The target is a DUF4926 domain-containing protein from Cyanophyceae.

Target sequence: MKVKLYDQIQTLVDVSSDFNDRPIPSGTIGTIVECYTHPEEGYAVDLRIANPALIGEATYENVILQPEQFIVIPQPAKIIAS

Starting antibody Fv, numbered sequentially along each chain: VH: QVQLQQSGAELVKPGASVKLSCKASGYSFTDSNLYWVKQRPGQGLEWIGEIIPGLGVTNFNEKFKSKATLTVDKSSSTAYMQLSSLTSEDSAVYYCTRRRVFRYWGQGTLVTVSA VL: DIQMTQSPASLSVSVGETVTITCRASENLHGQLAWYQQKQGKSPQLLVYAPAILADGVPSRFSGSGSGTQYSLKINSLQSEDFGSYYCQHYSFFQRTFGGGTKLEIK

Predicted structure:
């Protein structure tokens, strides 16, 4: 698969929220935090959700996505905090 | 409305197995994880494990890894938990819940293990 | 595994009092903590998550607070419907450990 841990992704579909009945809209940015291959391919992703109470703040929601539900955002080579 | 309808009470003998069901309605079954929670009479809540219905992936509390088996039938939107090698310690109410934060709960299934 | 220690185990209090229940984790939870209420004979119900956001329909006399490894649920001006059991629970990644619970009884 072309997807790996810590890849940045953008969702292509609305995603159900664990916390309320408002969907997390398509286009939401997230980070791959777990990759599954069996029994089926899937990914745990930390999605960055705008904080509705504080403009400019964000919360994070972990969701499970199938590979068709997102695209990987190309990232430049970077220095991981050492 | 989101609903989790659990199967009826079970009276079983030690050493046997039991299979509990949790039928989901009011949402897309594969859109969220489904969890199982144990509560012994007069005691607190224990998380058993989760199943990711769209993937079939399971994750368990280590205490229950050899006790419980989680499966789903996507066509009927039903999750199952099989408990094996039953003892009196397994006598409890078992809940299914939806989501990683347990916002939606089934009504519970009482399992009584007695000789 | 992350261990959760909840205190006190029980409280005997009167309507109108204010109580605080605490939950301590063995590791930083990063605010991924929820509180549940369970009334006698009923399924638990979500009260608070993240750790200060009230679930829909929860009265404002409930409030959550905390960060890191220490979290609290506060109930101002207790009402008769608030008696029951309360549980904290972390939901970090794939672990879902509950605290031991707090039984809130009428004095």
């Amino acid at each position: 698969m072309k997807v790996k841990l810590y890849d940045q992704i953008q969702t292509l579909v609305d995603v159900s929220s664990d916390f309320n009945d408002r969907p997390i809209p398509s286009g939401t940015i997230g980070t791959i935090v777990e990759c599954y291959t069996h029994p089926e391919e899937g990914y745990a992703v930390d999605l960055r959700i705008a904080n509705p109470a504080l403009i400019g703040e964000a919360t994070y929601e972990n969701v499970i996505l199938q590979p068709e539900q997102f695209i990987v955002i190309p990232q430049p080579a970077k220095i991981i905090a050492s | 409305q989101v609903q989790l309808q659990q199967s009826g009470a079970e009276l079983v003998k030690p050493g046997a197995s039991v299979k509990l069901s949790c039928k989901a309605s009011g949402y897309s079954f594969t859109d969220s994880n489904l969890y199982w929670v144990k509560q012994r009479p007069g005691q607190g809540l224990e998380w058993i494990g989760e199943i990711i219905p769209g993937l079939g992936v399971t994750n368990f509390n280590e205490k229950f890894k050899s006790k419980a088996t989680l499966t789903v039938d996507k066509s009927s939107s039903t999750a199952y938990m099989q408990l094996s090698s039953l003892t009196s310690e397994d006598s409890a109410v078992y809940y299914c819940t939806r989501r990683r934060v347990f916002r939606y709960w089934g009504q519970g299934t009482l399992v009584t293990v007695s000789a | 595994d992350i261990q959760m220690t909840q205190s006190p185990a029980s409280l005997s209090v009167s309507v109108g009092e204010t109580v605080t229940i605490t939950c301590r984790a063995s590791e930083n939870l990063h605010g991924q903590l929820a509180w549940y209420q369970q009334k006698q004979g009923k399924s638990p119900q979500l009260l608070v998550y993240a750790p200060a956001i009230l679930a829909d329909g929860v009265p404002s006399r409930f409030s959550g607070s905390g960060s890191g490894t220490q979290y609290s649920l506060k109930i101002n001006s207790l009402q008769s419907e608030d008696f029951g059991s309360y549980y904290c629970q972390h939901y970090s990644f794939f672990q879902r450990t509950f605290g031991g619970g707090t039984k809130l009884e009428i004095k």

All structures and effects on binding described here are computational predictions, not measurements.

## Round 1

Light-chain F94→A leaves predicted affinity about the same, and the starting design remains the current lead. The phenylalanine, in CDR-L3, rests against target E34 and Y36, whereas alanine makes no lasting contact. Heavy-chain R100 also stops packing against target D18. The ring at position 94 therefore appears dispensable.

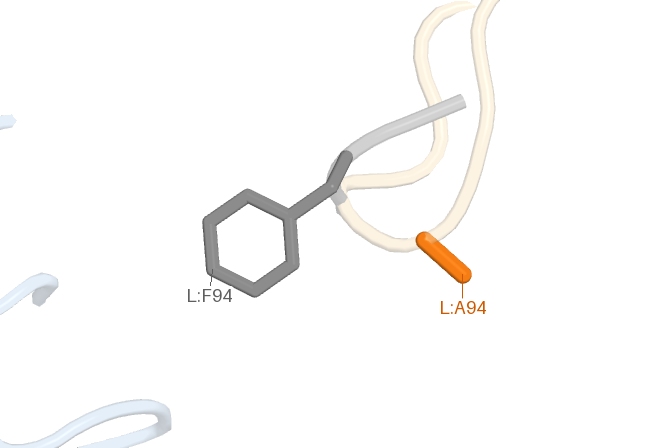
Light-chain F94→A, with the old binder overlaid on the new pose; close-ups show the old side chain in gray, the new in orange and target residues in blue, though none is near enough here. Dashes in these pictures mark polar contacts in a single prediction; the text follows the consensus of the predictions, so the two can differ.

## Round 2

Light-chain F93→Y comes out level in the prediction and is not kept. Phenylalanine only grazes target V33, while tyrosine lies against V33 and E34 and hydrogen-bonds to E34. Losses elsewhere may offset this: light-chain F94 leaves target E34, and heavy-chain R100 loses its packing against target D18.

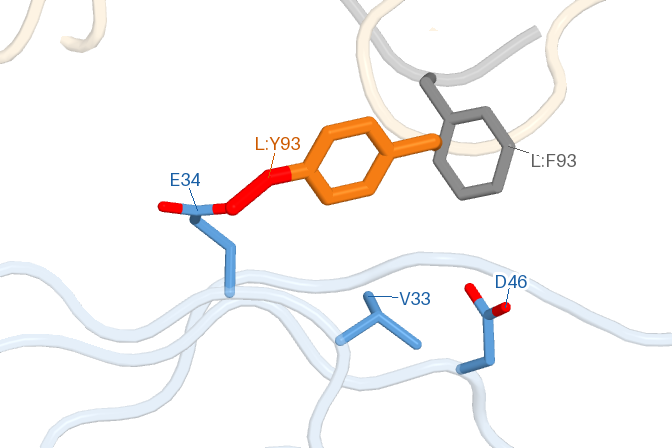
Light-chain F93→Y beside target V33, E34 and D46.

## Round 3

Heavy-chain R100→K/Y104→W is expected to make little difference, so the current lead stands. In CDR-H3, lysine preserves arginine's backbone hydrogen bond to target D18 and still hydrogen-bonds to target N62, suggesting that either long, basic side chain fits. Tryptophan gives up the tyrosine's hydrogen bond to target D21, with no evident net cost.

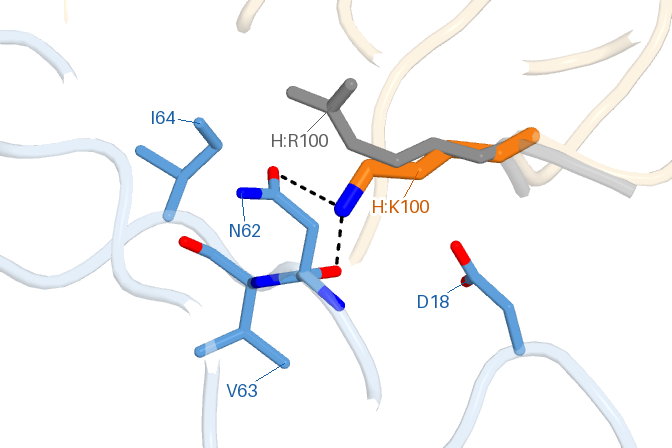
Heavy-chain R100→K with target D18, N62, V63 and I64.

## Round 4

Heavy-chain P53→I gives a predicted gain and becomes the current lead. Neither residue at this CDR-H2 position holds a contact with the target. Elsewhere, light-chain A50 meets target T59, while packing is lost between heavy-chain R100 and target D18 and N62, and between light-chain F94 and target E34. Removing a rigid proline may let the loop settle differently, but the contacts do not explain the gain.

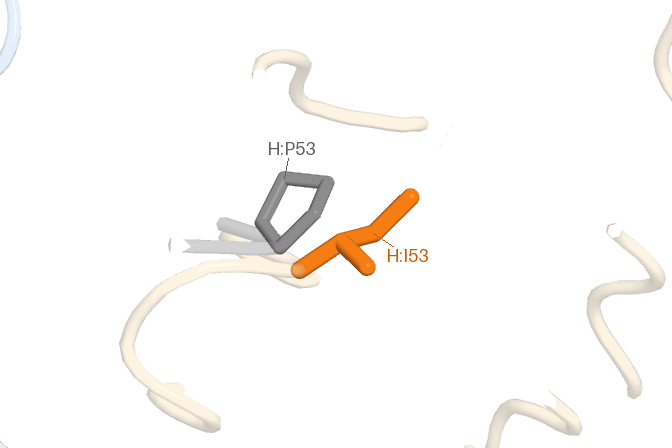
Heavy-chain P53→I, with no target residue close enough to draw.

## Round 5

With heavy-chain R99→V/light-chain F93→H, the modelled interaction is essentially unchanged, and neither substitution is retained. Valine stays against target D18 but cannot form arginine's salt bridge, and histidine loses the phenylalanine's contacts with target V33 and E34. Light-chain A50 also leaves target T59. New packing of heavy-chain R100 against target N62 and light-chain I53 against target L54 may compensate.

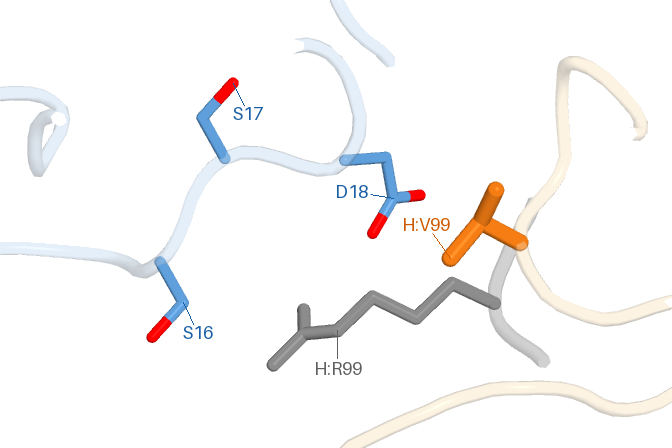
Heavy-chain R99→V near target S16, S17 and D18.

## Round 6

Heavy-chain G54→I/light-chain F94→K comes out ahead in the prediction and is carried forward. Light-chain F94 has no stable contact by this stage, whereas lysine forms a salt bridge with target E34. Heavy-chain G54 skims target E40, and isoleucine extends that light touch to I64 and Q66. Heavy-chain R100 regains packing with target D18 and N62, while heavy-chain R103 loses it with F19 and N20. Charge pairing or added nonpolar bulk could help, but their effects are not separated.

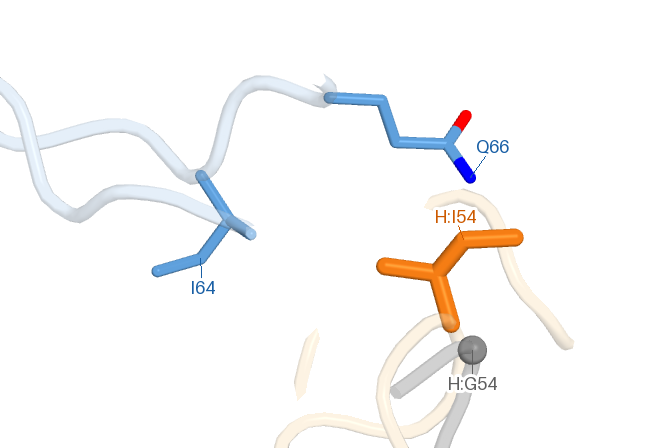
Heavy-chain G54→I beside target I64 and Q66.

## Round 7

Predicted affinity is higher with heavy-chain V101→G/light-chain Q32→L, which becomes the current lead. Glycine gives up valine's contact with target F19, and the neighbouring heavy-chain F102 takes over. In CDR-L1, leucine trades glutamine's hydrogen bond to the target Y60 backbone for glancing contact with T59 and Y60.

Heavy-chain L55 gains a backbone-to-backbone hydrogen bond with target E40, while heavy-chain R100 leaves target N62 and the light-chain K94 salt bridge disappears. These scattered shifts suggest that the binder reseats itself, and neither substitution can be credited alone.

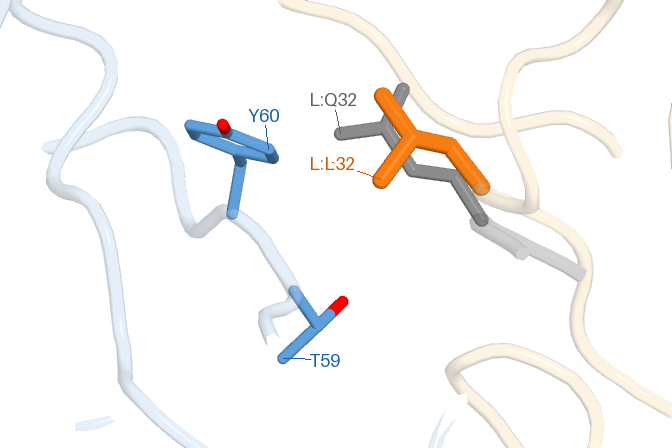
Light-chain Q32→L next to target T59 and Y60.

## Round 8

Heavy-chain Y104→R is neutral in the prediction and is set aside. Tyrosine only brushes target D21, and arginine finds no steady partner despite its complementary charge. This position seems peripheral in the current lead.

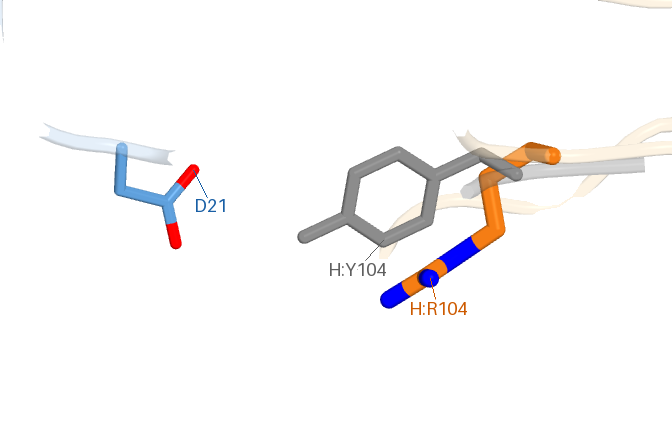
Heavy-chain Y104→R with target D21.

## Round 9

Light-chain I53→S/F93→V is expected to hurt, and the current lead stays. In CDR-L2, the small, polar serine loses isoleucine's hydrophobic contact with target L54. Valine keeps the phenylalanine's contacts with target V33 and N62 but not E34, which regains its salt bridge with light-chain K94. Since histidine at position 93 is tolerated in round 5, losing L54 may matter more, although neither substitution is tested alone.

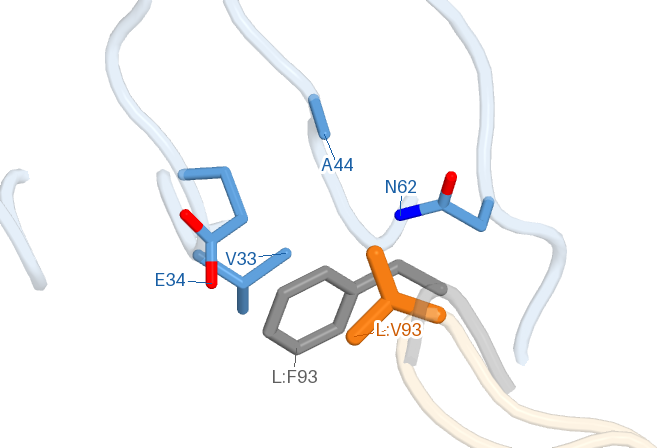
Light-chain F93→V among target V33, E34, A44 and N62.

## Round 10

Heavy-chain L55→S/light-chain Y91→F produces a large predicted loss and is dropped. The leucine nestles among target Y36, E40, G42 and I64, with its backbone bonded to E40, whereas serine merely skims H38, P39 and E40. Light-chain position 91 touches target F19 with either ring, so loss of the leucine's nonpolar packing is the likelier cause, though the missing hydroxyl may contribute.

Heavy-chain N59 and F102 and light-chain A50 also lose target Y36, F19 and T59, respectively. New polar contacts from heavy-chain R100 and light-chain K94 do not make up the difference.

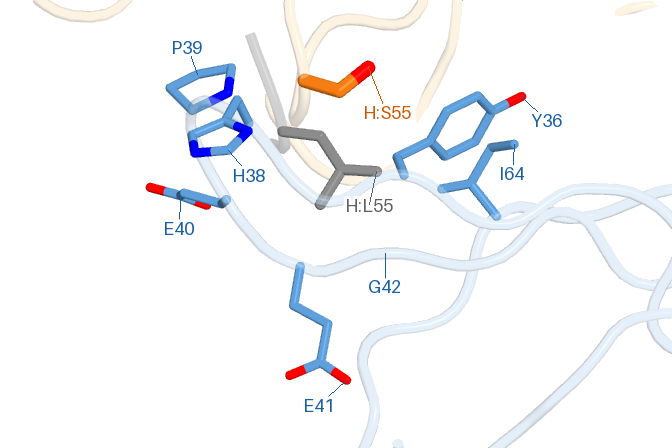
Heavy-chain L55→S with target Y36, the H38–G42 stretch and I64.

## Round 11

Heavy-chain F102→L leaves the modelled interaction about as strong and is not adopted. Both side chains lie against target F19, suggesting that this contact does not require an aromatic ring.

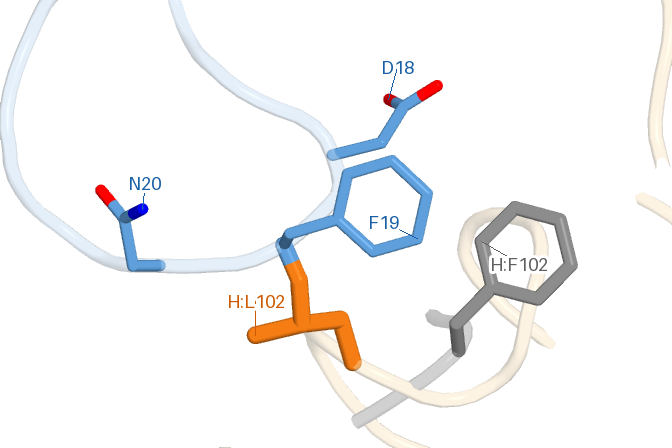
Heavy-chain F102→L beside target D18, F19 and N20.

## Round 12

Heavy-chain S28→N/light-chain Q95→S has no appreciable predicted effect, and the current lead is unchanged. These positions, in CDR-H1 and CDR-L3, make no persistent target contact before or after, which probably explains their tolerance.

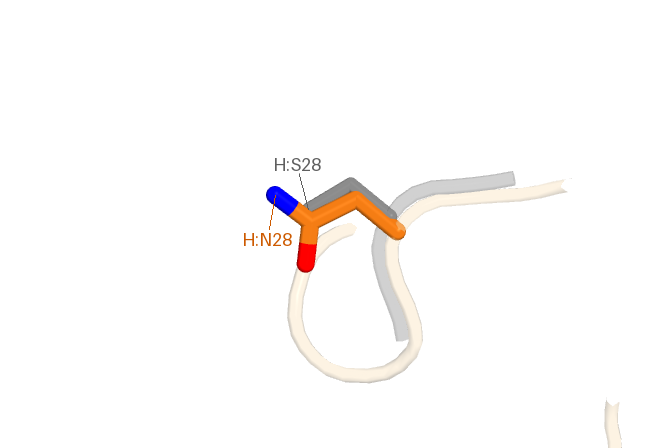
Heavy-chain S28→N, with no target residue within drawing range.

## Round 13

Heavy-chain R103→K/light-chain A50→K comes out behind in the prediction and is discarded. Heavy-chain R103 forms a salt bridge with target D21, which the shorter lysine hardly reaches. Light-chain K50 keeps alanine's contact with target T59 and adds F19 and a salt bridge to E61, while light-chain K94 pairs again with target E34.

However, light-chain I53 loses target L54, and heavy-chain N59 loses its hydrogen bond to target Y36. The lost D21 and L54 contacts may outweigh the new charge pairs, but the substitutions cannot be judged separately.

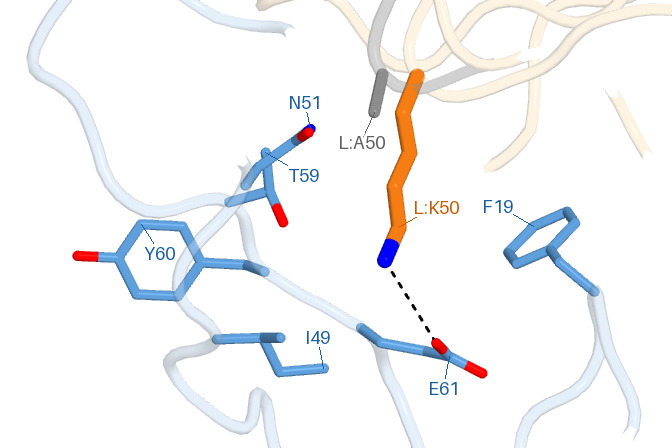
Light-chain A50→K among target F19, I49, N51, T59, Y60 and E61.

## Round 14

Predicted affinity holds steady with heavy-chain L55→V, so leucine is retained. Valine preserves the packing against target Y36 and E40 and the backbone hydrogen bond. It no longer reaches target G42 or I64, but heavy-chain I54 now covers I64. Taken with round 10, this suggests that nonpolar character matters more here than exact size. The bond from heavy-chain N59 to target Y36 is lost without an evident penalty.

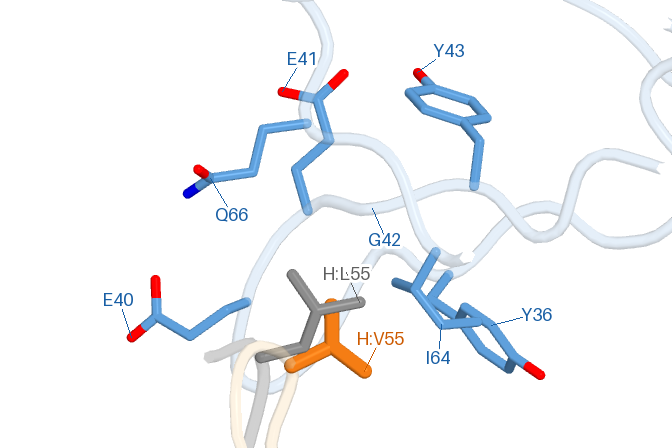
Heavy-chain L55→V with target Y36, the E40–Y43 stretch, I64 and Q66.

## Round 15

Heavy-chain G56→N/F102→G comes out about even in the prediction and is not kept. Asparagine makes fuller contact with target P39 than glycine does, while G102 loses target F19 and only grazes D18. The hydrogen bonds from heavy-chain L55 and N59 also disappear. Either the P39 contact compensates, or the lost contacts contribute little.

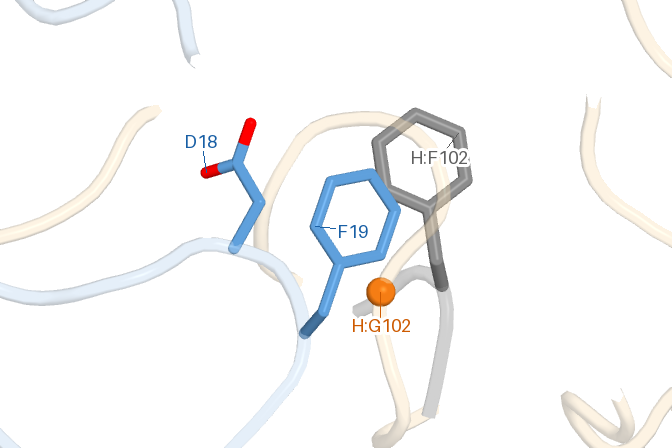
Heavy-chain F102→G near target D18 and F19.

## Final design

The best design in the predictions is the round 7 lead, carrying heavy-chain P53→I/G54→I/V101→G and light-chain Q32→L/F94→K. Its modelled interaction is far stronger than that of the starting design, and its interface is predicted with confidence.

Final sequence: VH: QVQLQQSGAELVKPGASVKLSCKASGYSFTDSNLYWVKQRPGQGLEWIGEIIIILGVTNFNEKFKSKATLTVDKSSSTAYMQLSSLTSEDSAVYYCTRRRGFRYWGQGTLVTVSA VL: DIQMTQSPASLSVSVGETVTITCRASENLHGLLAWYQQKQGKSPQLLVYAPAILADGVPSRFSGSGSGTQYSLKINSLQSEDFGSYYCQHYSFKQRTFGGGTKLEIK

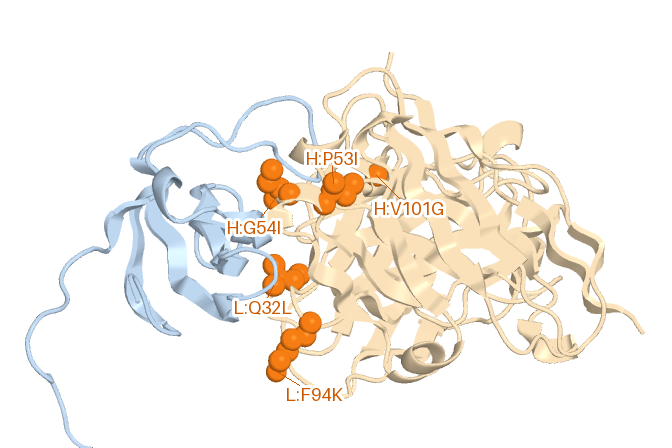
The final complex, with the target pale blue, the binder pale orange and side chains that differ from the start as orange spheres.

## What the predictions favor

The predictions favor nonpolar cover for target Y36 and I64, supplied by heavy-chain I52, L55 and V57, with valine also acceptable at 55. Target F19 meets light-chain Y49 and Y91 and the more replaceable heavy-chain F102. A hydrophobic light-chain I53 against target L54, a small light-chain A50 by T59 and heavy-chain R103 paired with D21 appear worth keeping, although that evidence comes from paired substitutions.

Heavy-chain R99 and R100 at target D18, and light-chain F93 at target V33, E34 and N62, tolerate some variation. Light-chain D56 forms a salt bridge with target R22 but is untested. Among the retained substitutions, only heavy-chain P53→I shows a predicted gain on its own, apparently indirectly, so the others are best kept in their pairs.

The predictions argue against small polar residues at heavy-chain 55 or light-chain 53, at least in the combinations tried. They also disfavor trading nonpolar packing for charge pairs: every variant with lower predicted affinity gains a salt bridge while losing some of that packing.